Interviewer: The target is Hha toxicity modulator TomB from Escherichia coli O157:H7: MDEYSPKRHDIAQLKFLCETLYHDCLANLEESNHGWVNDPTSAINLQLNELIEHIATFALNYKIKYNEDNKLIEQIDEYLDDTFMLFSSYGINMQDLQKWRKSGNRLFRCFVNATKENPASLSC

The starting antibody Fv, numbered sequentially along each chain, is: VH: QVQLQQSGPRLVRPSQTLSLTCAISGDSVDRVLNTWSWIRQSPSRGLEWLGRTSLRTSWKNDYAVSVKSRITVNPDTSRNQFTLQLNSVTPEDTALYYCARSKGRINSVPFEYWGQGTLVTVSS VL: QSALTQPASVSGSPGQSITISCTGTSSDFGDNQRVSWYQQHPDKAPKVLLYDNSNRASGVSSRFSGSKSGNTASLTISGLQAEDQADYHCSSQLNGTTWVFGGGTKLTVL

Computed backbone of the complex, before any changes:
Amino acid sequence: MDEYSPKRHDIAQLKFLCETLYHDCLANLEESNHGWVNDPTSAINLQLNELIEHIATFALNYKIKYNEDNKLIEQIDEYLDDTFMLFSSYGINMQDLQKWRKSGNRLFRCFVNATKENPASLSC
Amino acid sequence: QVQLQQSGPRLVRPSQTLSLTCAISGDSVDRVLNTWSWIRQSPSRGLEWLGRTSLRTSWKNDYAVSVKSRITVNPDTSRNQFTLQLNSVTPEDTALYYCARSKGRINSVPFEYWGQGTLVTVSS
Amino acid sequence: QSALTQPASVSGSPGQSITISCTGTSSDFGDNQRVSWYQQHPDKAPKVLLYDNSNRASGVSSRFSGSKSGNTASLTISGLQAEDQADYHCSSQLNGTTWVFGGGTKLTVL
């Protein structure tokens, strides 16, 4: 039975929340021609906003709890910013979509590397 | 209910630093995704957005190109307020200054709350 | 880098409808940019009327409506009332972090 690591658990939770956001965003992009994109009261937009706030709050608390400001946190912030920009546009902007895909890929590579047996630093 | 109360001097000499404060009630300056802006108004330029500070995983500042070299916007979590500092002022900085709050949410109302305004005159 | 152009003034009589335009220059203010509108009475801070081109802020009368097509946004006020006499400003967020405002329009109700 391996030793419990609160830090490792919190990284896994961050990964799960970011993956959930990624899946929710992809699902919404497939329905981008529907009125939800321009409806601030839609359930989809409310769910995205709550998840973005949850991830940002969790990441901030992680920085405080472990006294760390590292590359993983920077990649999460960039991904959230790109998510916000993509879904705040009226319609889907292709430049924003490309930025969002790139920052998402960098973030999940960062999580994959962090979960390998090389924990010395988070390579992004 | 959110209220923004402004304070600061009304007269500033050329080349000095203009400093204004916006006190917040009914909300917290350090609530994640709250966005705190300064906007000024003059007869010659109308309304002009100057910059903002917001908290996601860290504090982020964004400034208008026209003032970027001279402006600083800072949160003050201990007093639940935020400040504007504008260095090296000239008479062209004479304006009515407003603080305003937005939430960094997808499809949210921009600049929903405004302070009362502070008229600042820059002259000898 | 575009500025938003509004007419300096418009006027109308009680009961009439008027429209205020807000036009950006170039592709920087295209189909994907959103416009918000603010009402400002003398000696008061601006108050948001519309956001996301056409959505009314809480408590705003249905007499206020908005639209955007291409690089031009419009605010329409129907059934003009004396209290509608004010300055009106459009605004847009150009890159997710930078806001610009139009020059403002003074509405006179005759």

Designer: Every structure, gain, loss and neutral effect here is a computational estimate, not a measurement.

Interviewer: What does light-chain N32S do?

Designer: It is predicted to be harmless, with no gain. Serine keeps asparagine's contact with target N93 and adds a hydrogen bond to it, while heavy-chain contacts come and go. The starting design remains the current lead.

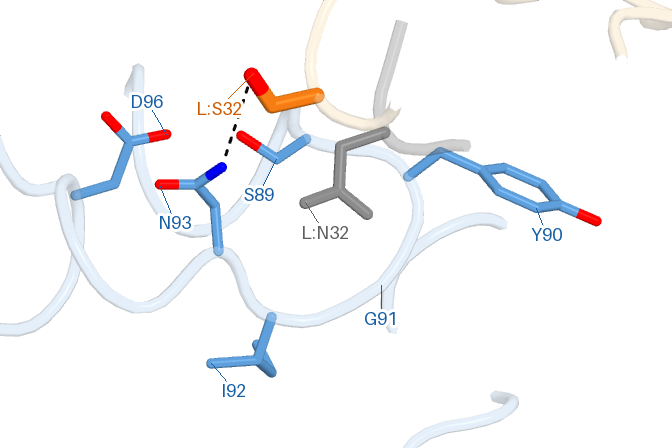
Light-chain N32S near target Y90 and N93, with the old side chain gray, the new one orange and target residues blue. The close-ups each come from a single predicted structure, whose polar contacts are dashed; the text counts only contacts that most of the models share.

Interviewer: And heavy-chain L55H + light-chain N32T?

Designer: That pair is predicted to be harmful and is dropped. Histidine largely gives up leucine's packing against target L60, while threonine hydrogen-bonds to target N93 and the Y90 backbone. The weakened hydrophobic contact may outweigh those bonds, but neither edit is isolated.

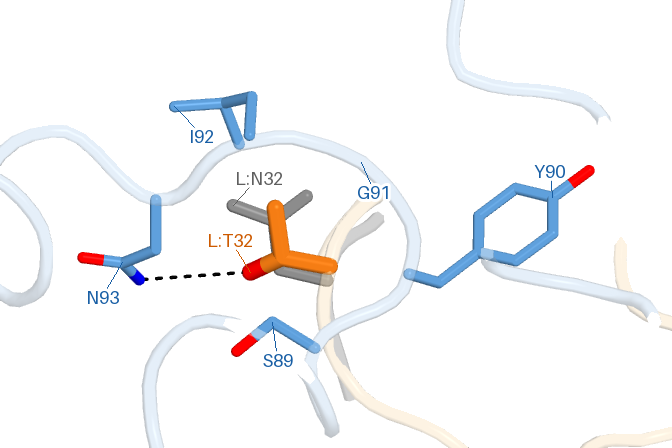
Light-chain N32T beside target Y90 and N93.

Interviewer: What about heavy-chain T57K + heavy-chain R105N + light-chain D31V?

Designer: The prediction is probably harmful, so the current lead stays. Lysine still lies against target I73 and D77 but lacks threonine's hydrogen bond to D77. Asparagine loses arginine's salt bridge to target E53, and light-chain position 31 only grazes target Y90 either way. No single edit can be blamed.

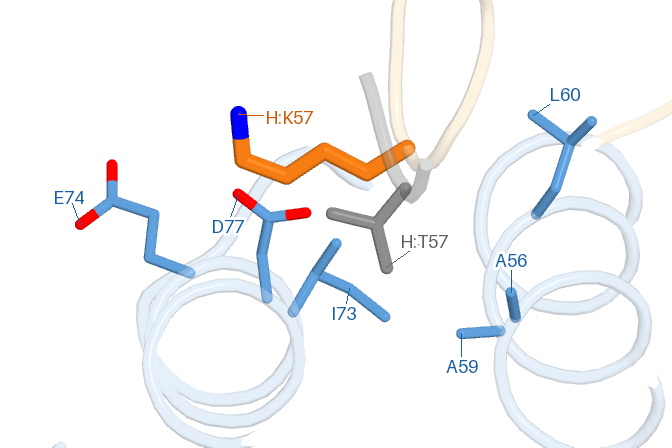
Heavy-chain T57K with target I73, E74 and D77.

Interviewer: How does heavy-chain T57S fare?

Designer: It is predicted to be neutral and is not kept. Serine lacks threonine's methyl group and its packing against target I73 and D77, but still hydrogen-bonds to D77. The hydroxyl may be what counts at this CDR-H2 position.

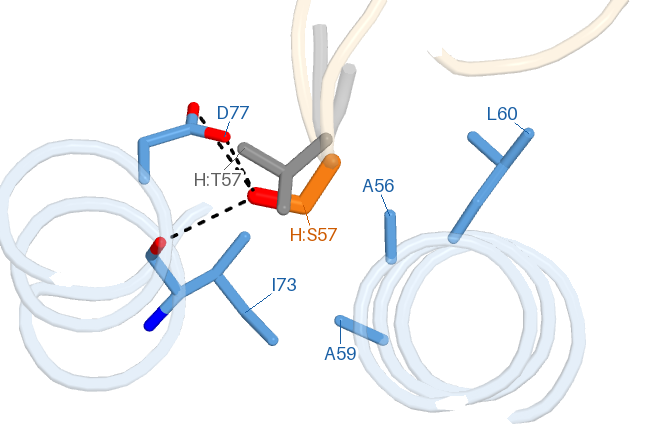
Heavy-chain T57S among target A59, I73 and D77.

Interviewer: And heavy-chain T57S + G104F?

Designer: This variant is predicted to be helpful and becomes the current lead. Serine again bonds to target D77. In CDR-H3, glycine hardly reaches target F84, whereas phenylalanine packs against it. Since T57S alone is neutral, the gain likely comes from G104F, plausibly because two aromatic side chains bury nonpolar surface together.

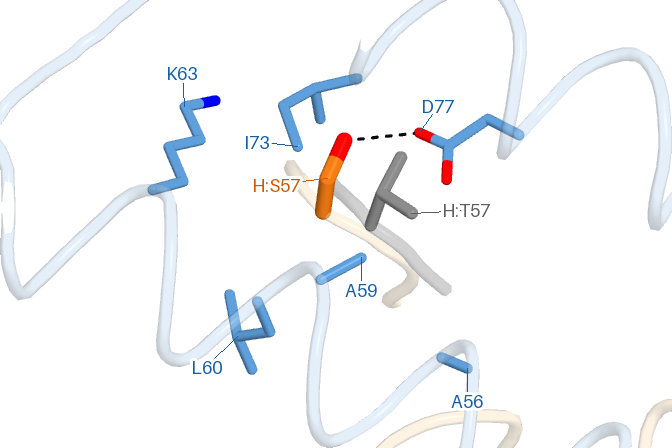
Heavy-chain T57S near target K63 and D77.

Interviewer: What comes of light-chain Q33D + R34K?

Designer: They are predicted to be harmless, but bring no benefit and are left out. Position 33 has no stable target contact before or after. Lysine preserves arginine's packing against target S88 and S89 and one of its two bonds to their backbone, apparently an adequate substitute.

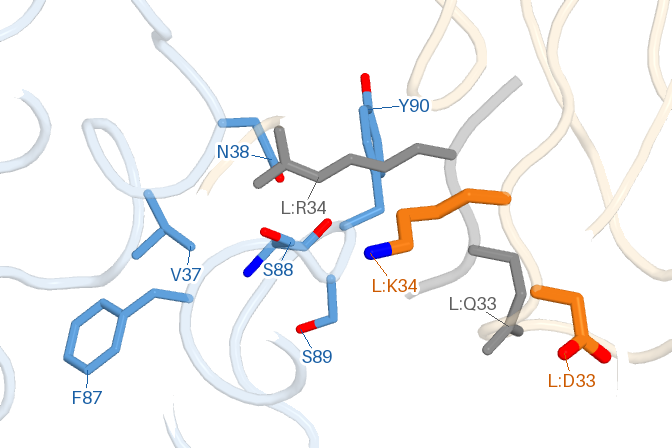
Light-chain Q33D + R34K by target S88, S89 and Y90.

Interviewer: How about heavy-chain R105I + N107Q?

Designer: A neutral effect is predicted, leaving the current lead in place. Arginine 105 now just rests against target N49, which isoleucine also does. Glutamine retains asparagine's contacts with target P40 and N45, and its extra hydrogen bond to the V37 backbone brings no evident reward.

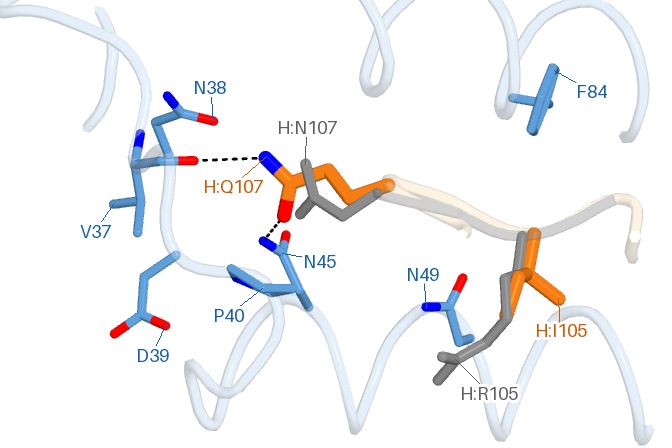
Heavy-chain R105I + N107Q with target V37, P40, N45 and N49.

Interviewer: What happens with heavy-chain V32Q?

Designer: The edit is predicted to be harmless and is not adopted. Both side chains sit against target A56 and T57, and glutamine adds a hydrogen bond to each. Polar groups give up bonds to water when they enter an interface, which may cancel the benefit.

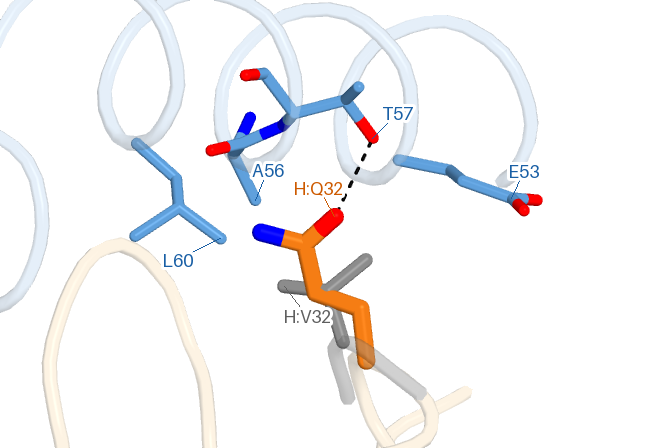
Heavy-chain V32Q beside target A56 and T57.

Interviewer: And heavy-chain I106S + light-chain D31V + light-chain N55Q?

Designer: This variant is predicted to be very harmful and is discarded. Isoleucine packs against target L48, I52 and F87, with its backbone bonded to target N49. Serine holds no lasting contact, the antibody shifts, and heavy-chain F104 leaves target F84. Glutamine trades a bond to the target N38 backbone for contact with T41, while valine stays marginal. Losing a hydrophobic anchor is the likeliest cause, though the edits are not separated.

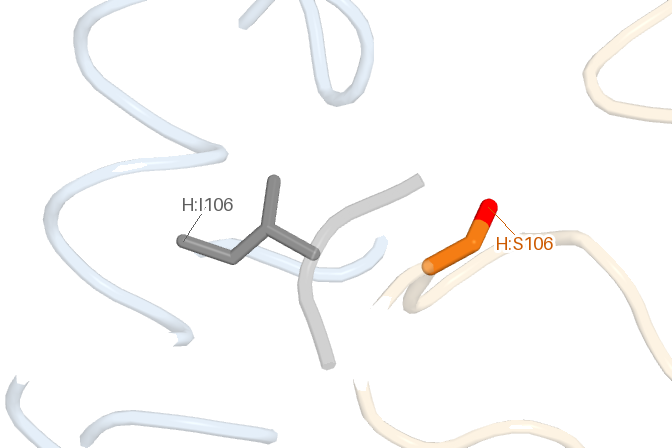
Heavy-chain I106S, with the old binder laid onto the new pose and no target residue close enough to draw.

Interviewer: What does heavy-chain R105Q do?

Designer: It is predicted to be helpful and joins the current lead. Arginine lies against target N49, while glutamine only brushes N49, F84 and S88, so its own contacts do not explain the gain. The benefit may be indirect: heavy-chain K103 and R56 gain salt bridges to target E53 and D77 respectively, and heavy-chain I106 reaches target F84, although some other contacts go.

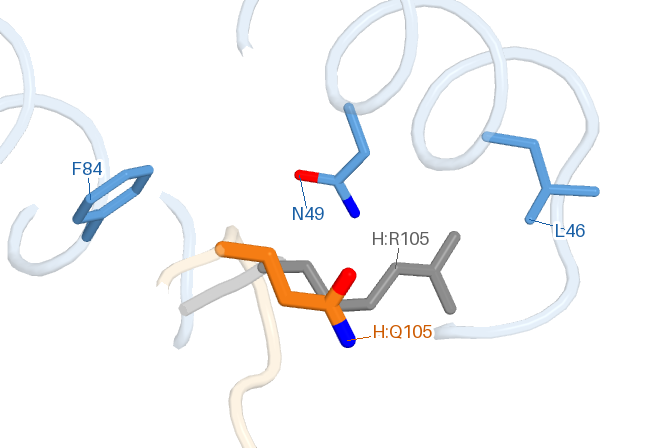
Heavy-chain R105Q near target L46, N49 and F84.

Interviewer: What about heavy-chain K103R + light-chain R34K + light-chain N55Y?

Designer: Together they are predicted to be slightly helpful, and all three are carried forward. Arginine 103 maintains the salt bridge to target E53. Lysine 34 loses arginine's bonds to target M85, S89 and D96. Tyrosine exchanges a bond to the target S88 backbone for one to the N38 backbone, and packs against target N38 and Y90. That broader contact may contribute, but the credit cannot be divided.

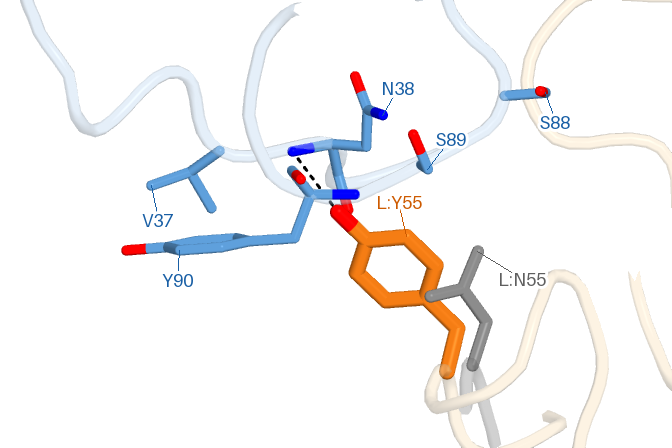
Light-chain N55Y with target N38, S88 and Y90.

Interviewer: How does light-chain K34S turn out?

Designer: It is predicted to be harmful, so lysine stays. Lysine only skims target M85, S88 and S89, and serine makes no consistent contact. Such faint contacts hardly explain the loss. Since arginine and lysine both serve here, length or positive charge may matter.

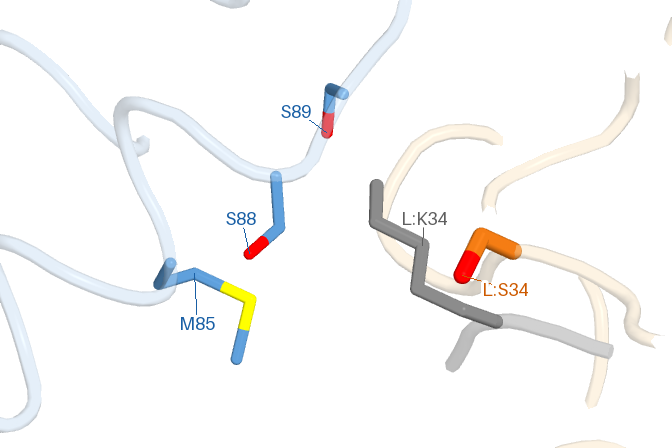
Light-chain K34S near target M85, S88 and S89.

Interviewer: And heavy-chain N107I?

Designer: Harmless is the prediction, and the current lead is unchanged. Isoleucine keeps the packing against target N38 and P40 but cannot form asparagine's hydrogen bond to N45. That bond seems dispensable, or is offset by new packing elsewhere.

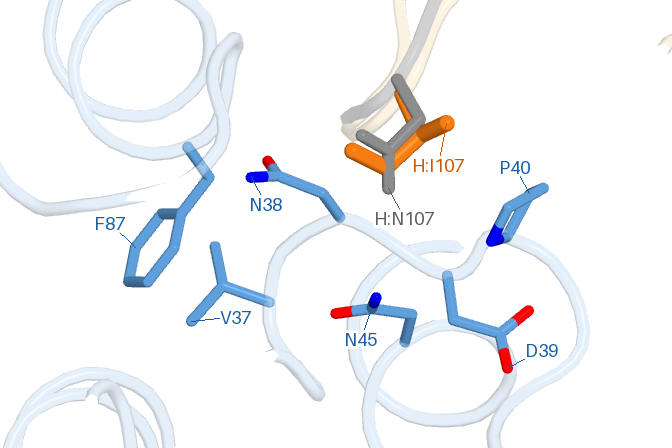
Heavy-chain N107I beside target N38, P40 and N45.

Interviewer: What of light-chain K34R + Y55N, which restores both starting residues?

Designer: The reversal is predicted to be neutral and is not taken up. Arginine regains hydrogen bonds to target M85 and S89 and the salt bridge to D96, while asparagine loses tyrosine's hold on target N38 and Y90. These changes may cancel. The result also hints that heavy-chain K103R contributes to the earlier slight gain.

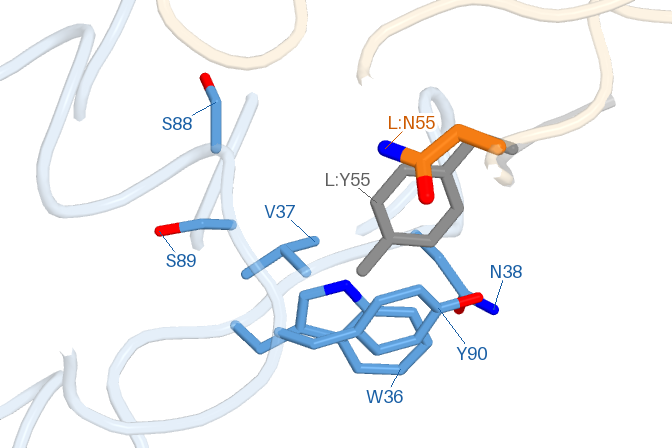
Light-chain Y55N among target W36, N38, S88 and Y90.

Interviewer: How about heavy-chain F104W + light-chain D52S?

Designer: This pair is predicted to be harmful, though with some doubt, and is set aside. Tryptophan meets target F84 as phenylalanine does, and light-chain position 52 stays at the fringe. Elsewhere, heavy-chain L55 loses target L60 and heavy-chain R56 loses its bonds to target D77. The larger ring might disturb the fit, but the other edit could also be responsible.

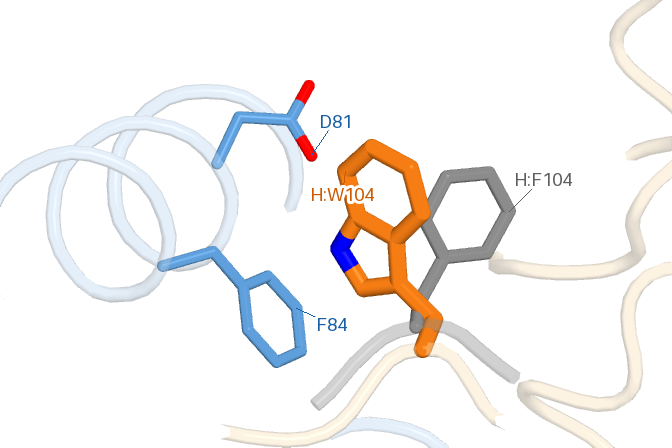
Heavy-chain F104W with target D81 and F84.

Interviewer: What does light-chain Y55W do?

Designer: It is predicted to be harmless without improving on tyrosine, which stays. Tryptophan loses the bond to the target N38 backbone but extends the packing from target N38 and Y90 to D39 and P40, seemingly an even trade.

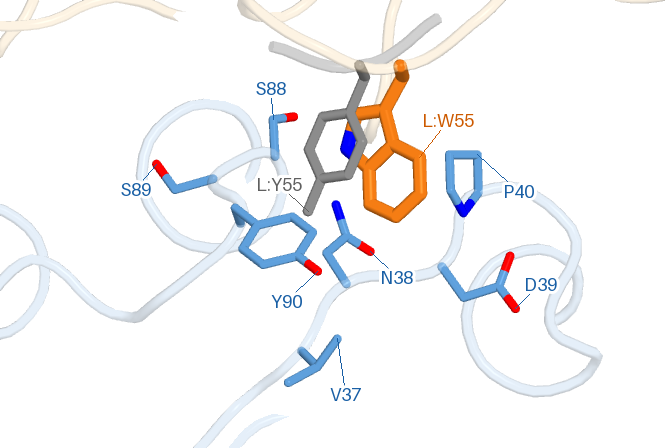
Light-chain Y55W near target N38, D39, P40 and Y90.

Interviewer: Which design is best overall?

Designer: The one carrying heavy-chain T57S + K103R + G104F + R105Q and light-chain R34K + N55Y. It is predicted to be far better than the start, with a confidently modelled interface. Its sequence is: VH: QVQLQQSGPRLVRPSQTLSLTCAISGDSVDRVLNTWSWIRQSPSRGLEWLGRTSLRSSWKNDYAVSVKSRITVNPDTSRNQFTLQLNSVTPEDTALYYCARSRFQINSVPFEYWGQGTLVTVSS VL: QSALTQPASVSGSPGQSITISCTGTSSDFGDNQKVSWYQQHPDKAPKVLLYDNSYRASGVSSRFSGSKSGNTASLTISGLQAEDQADYHCSSQLNGTTWVFGGGTKLTVL

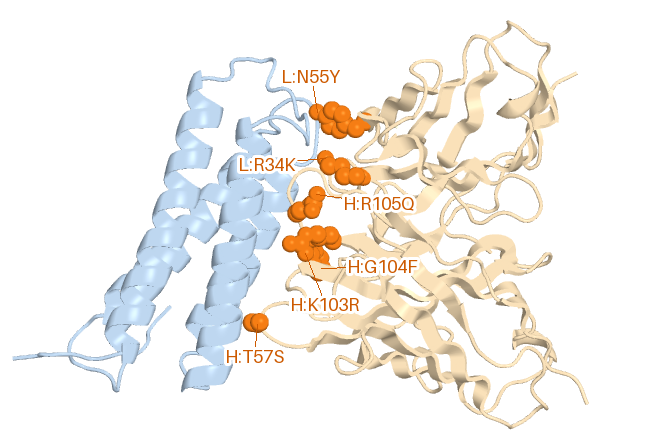
The final complex, with the target pale blue, the binder pale orange and side chains that differ from the start as orange spheres.

Interviewer: So what does this target want from a binder?

Designer: The predictions favor a hydrophobic center in CDR-H3, with heavy-chain I106 against target L48, I52 and F87, and heavy-chain F104 against target F84. Heavy-chain V32, L33 and L55 extend the packing along the target helix from I52 to L60.

Around that center, they favor positive side chains facing the target's acids: heavy-chain R31 and R103 at E53, and heavy-chain R56 at D77 and D81. A small hydroxyl side chain suits heavy-chain 57, and glutamine is preferred to arginine at heavy-chain 105. Light-chain 34 does best with lysine or arginine, and light-chain 55 accepts tyrosine or tryptophan against the target's loops. Heavy-chain 32 and 107 tolerate both polar and nonpolar residues.

The predictions argue against serine at light-chain 34 and, from combined edits only, against serine at heavy-chain 106 or histidine at heavy-chain 55. Lysine at heavy-chain 57 and tryptophan at heavy-chain 104 are more tentative warnings. Extra hydrogen bonds alone offer little predicted gain, so the priority is to preserve the hydrophobic center and the charge pairs around it.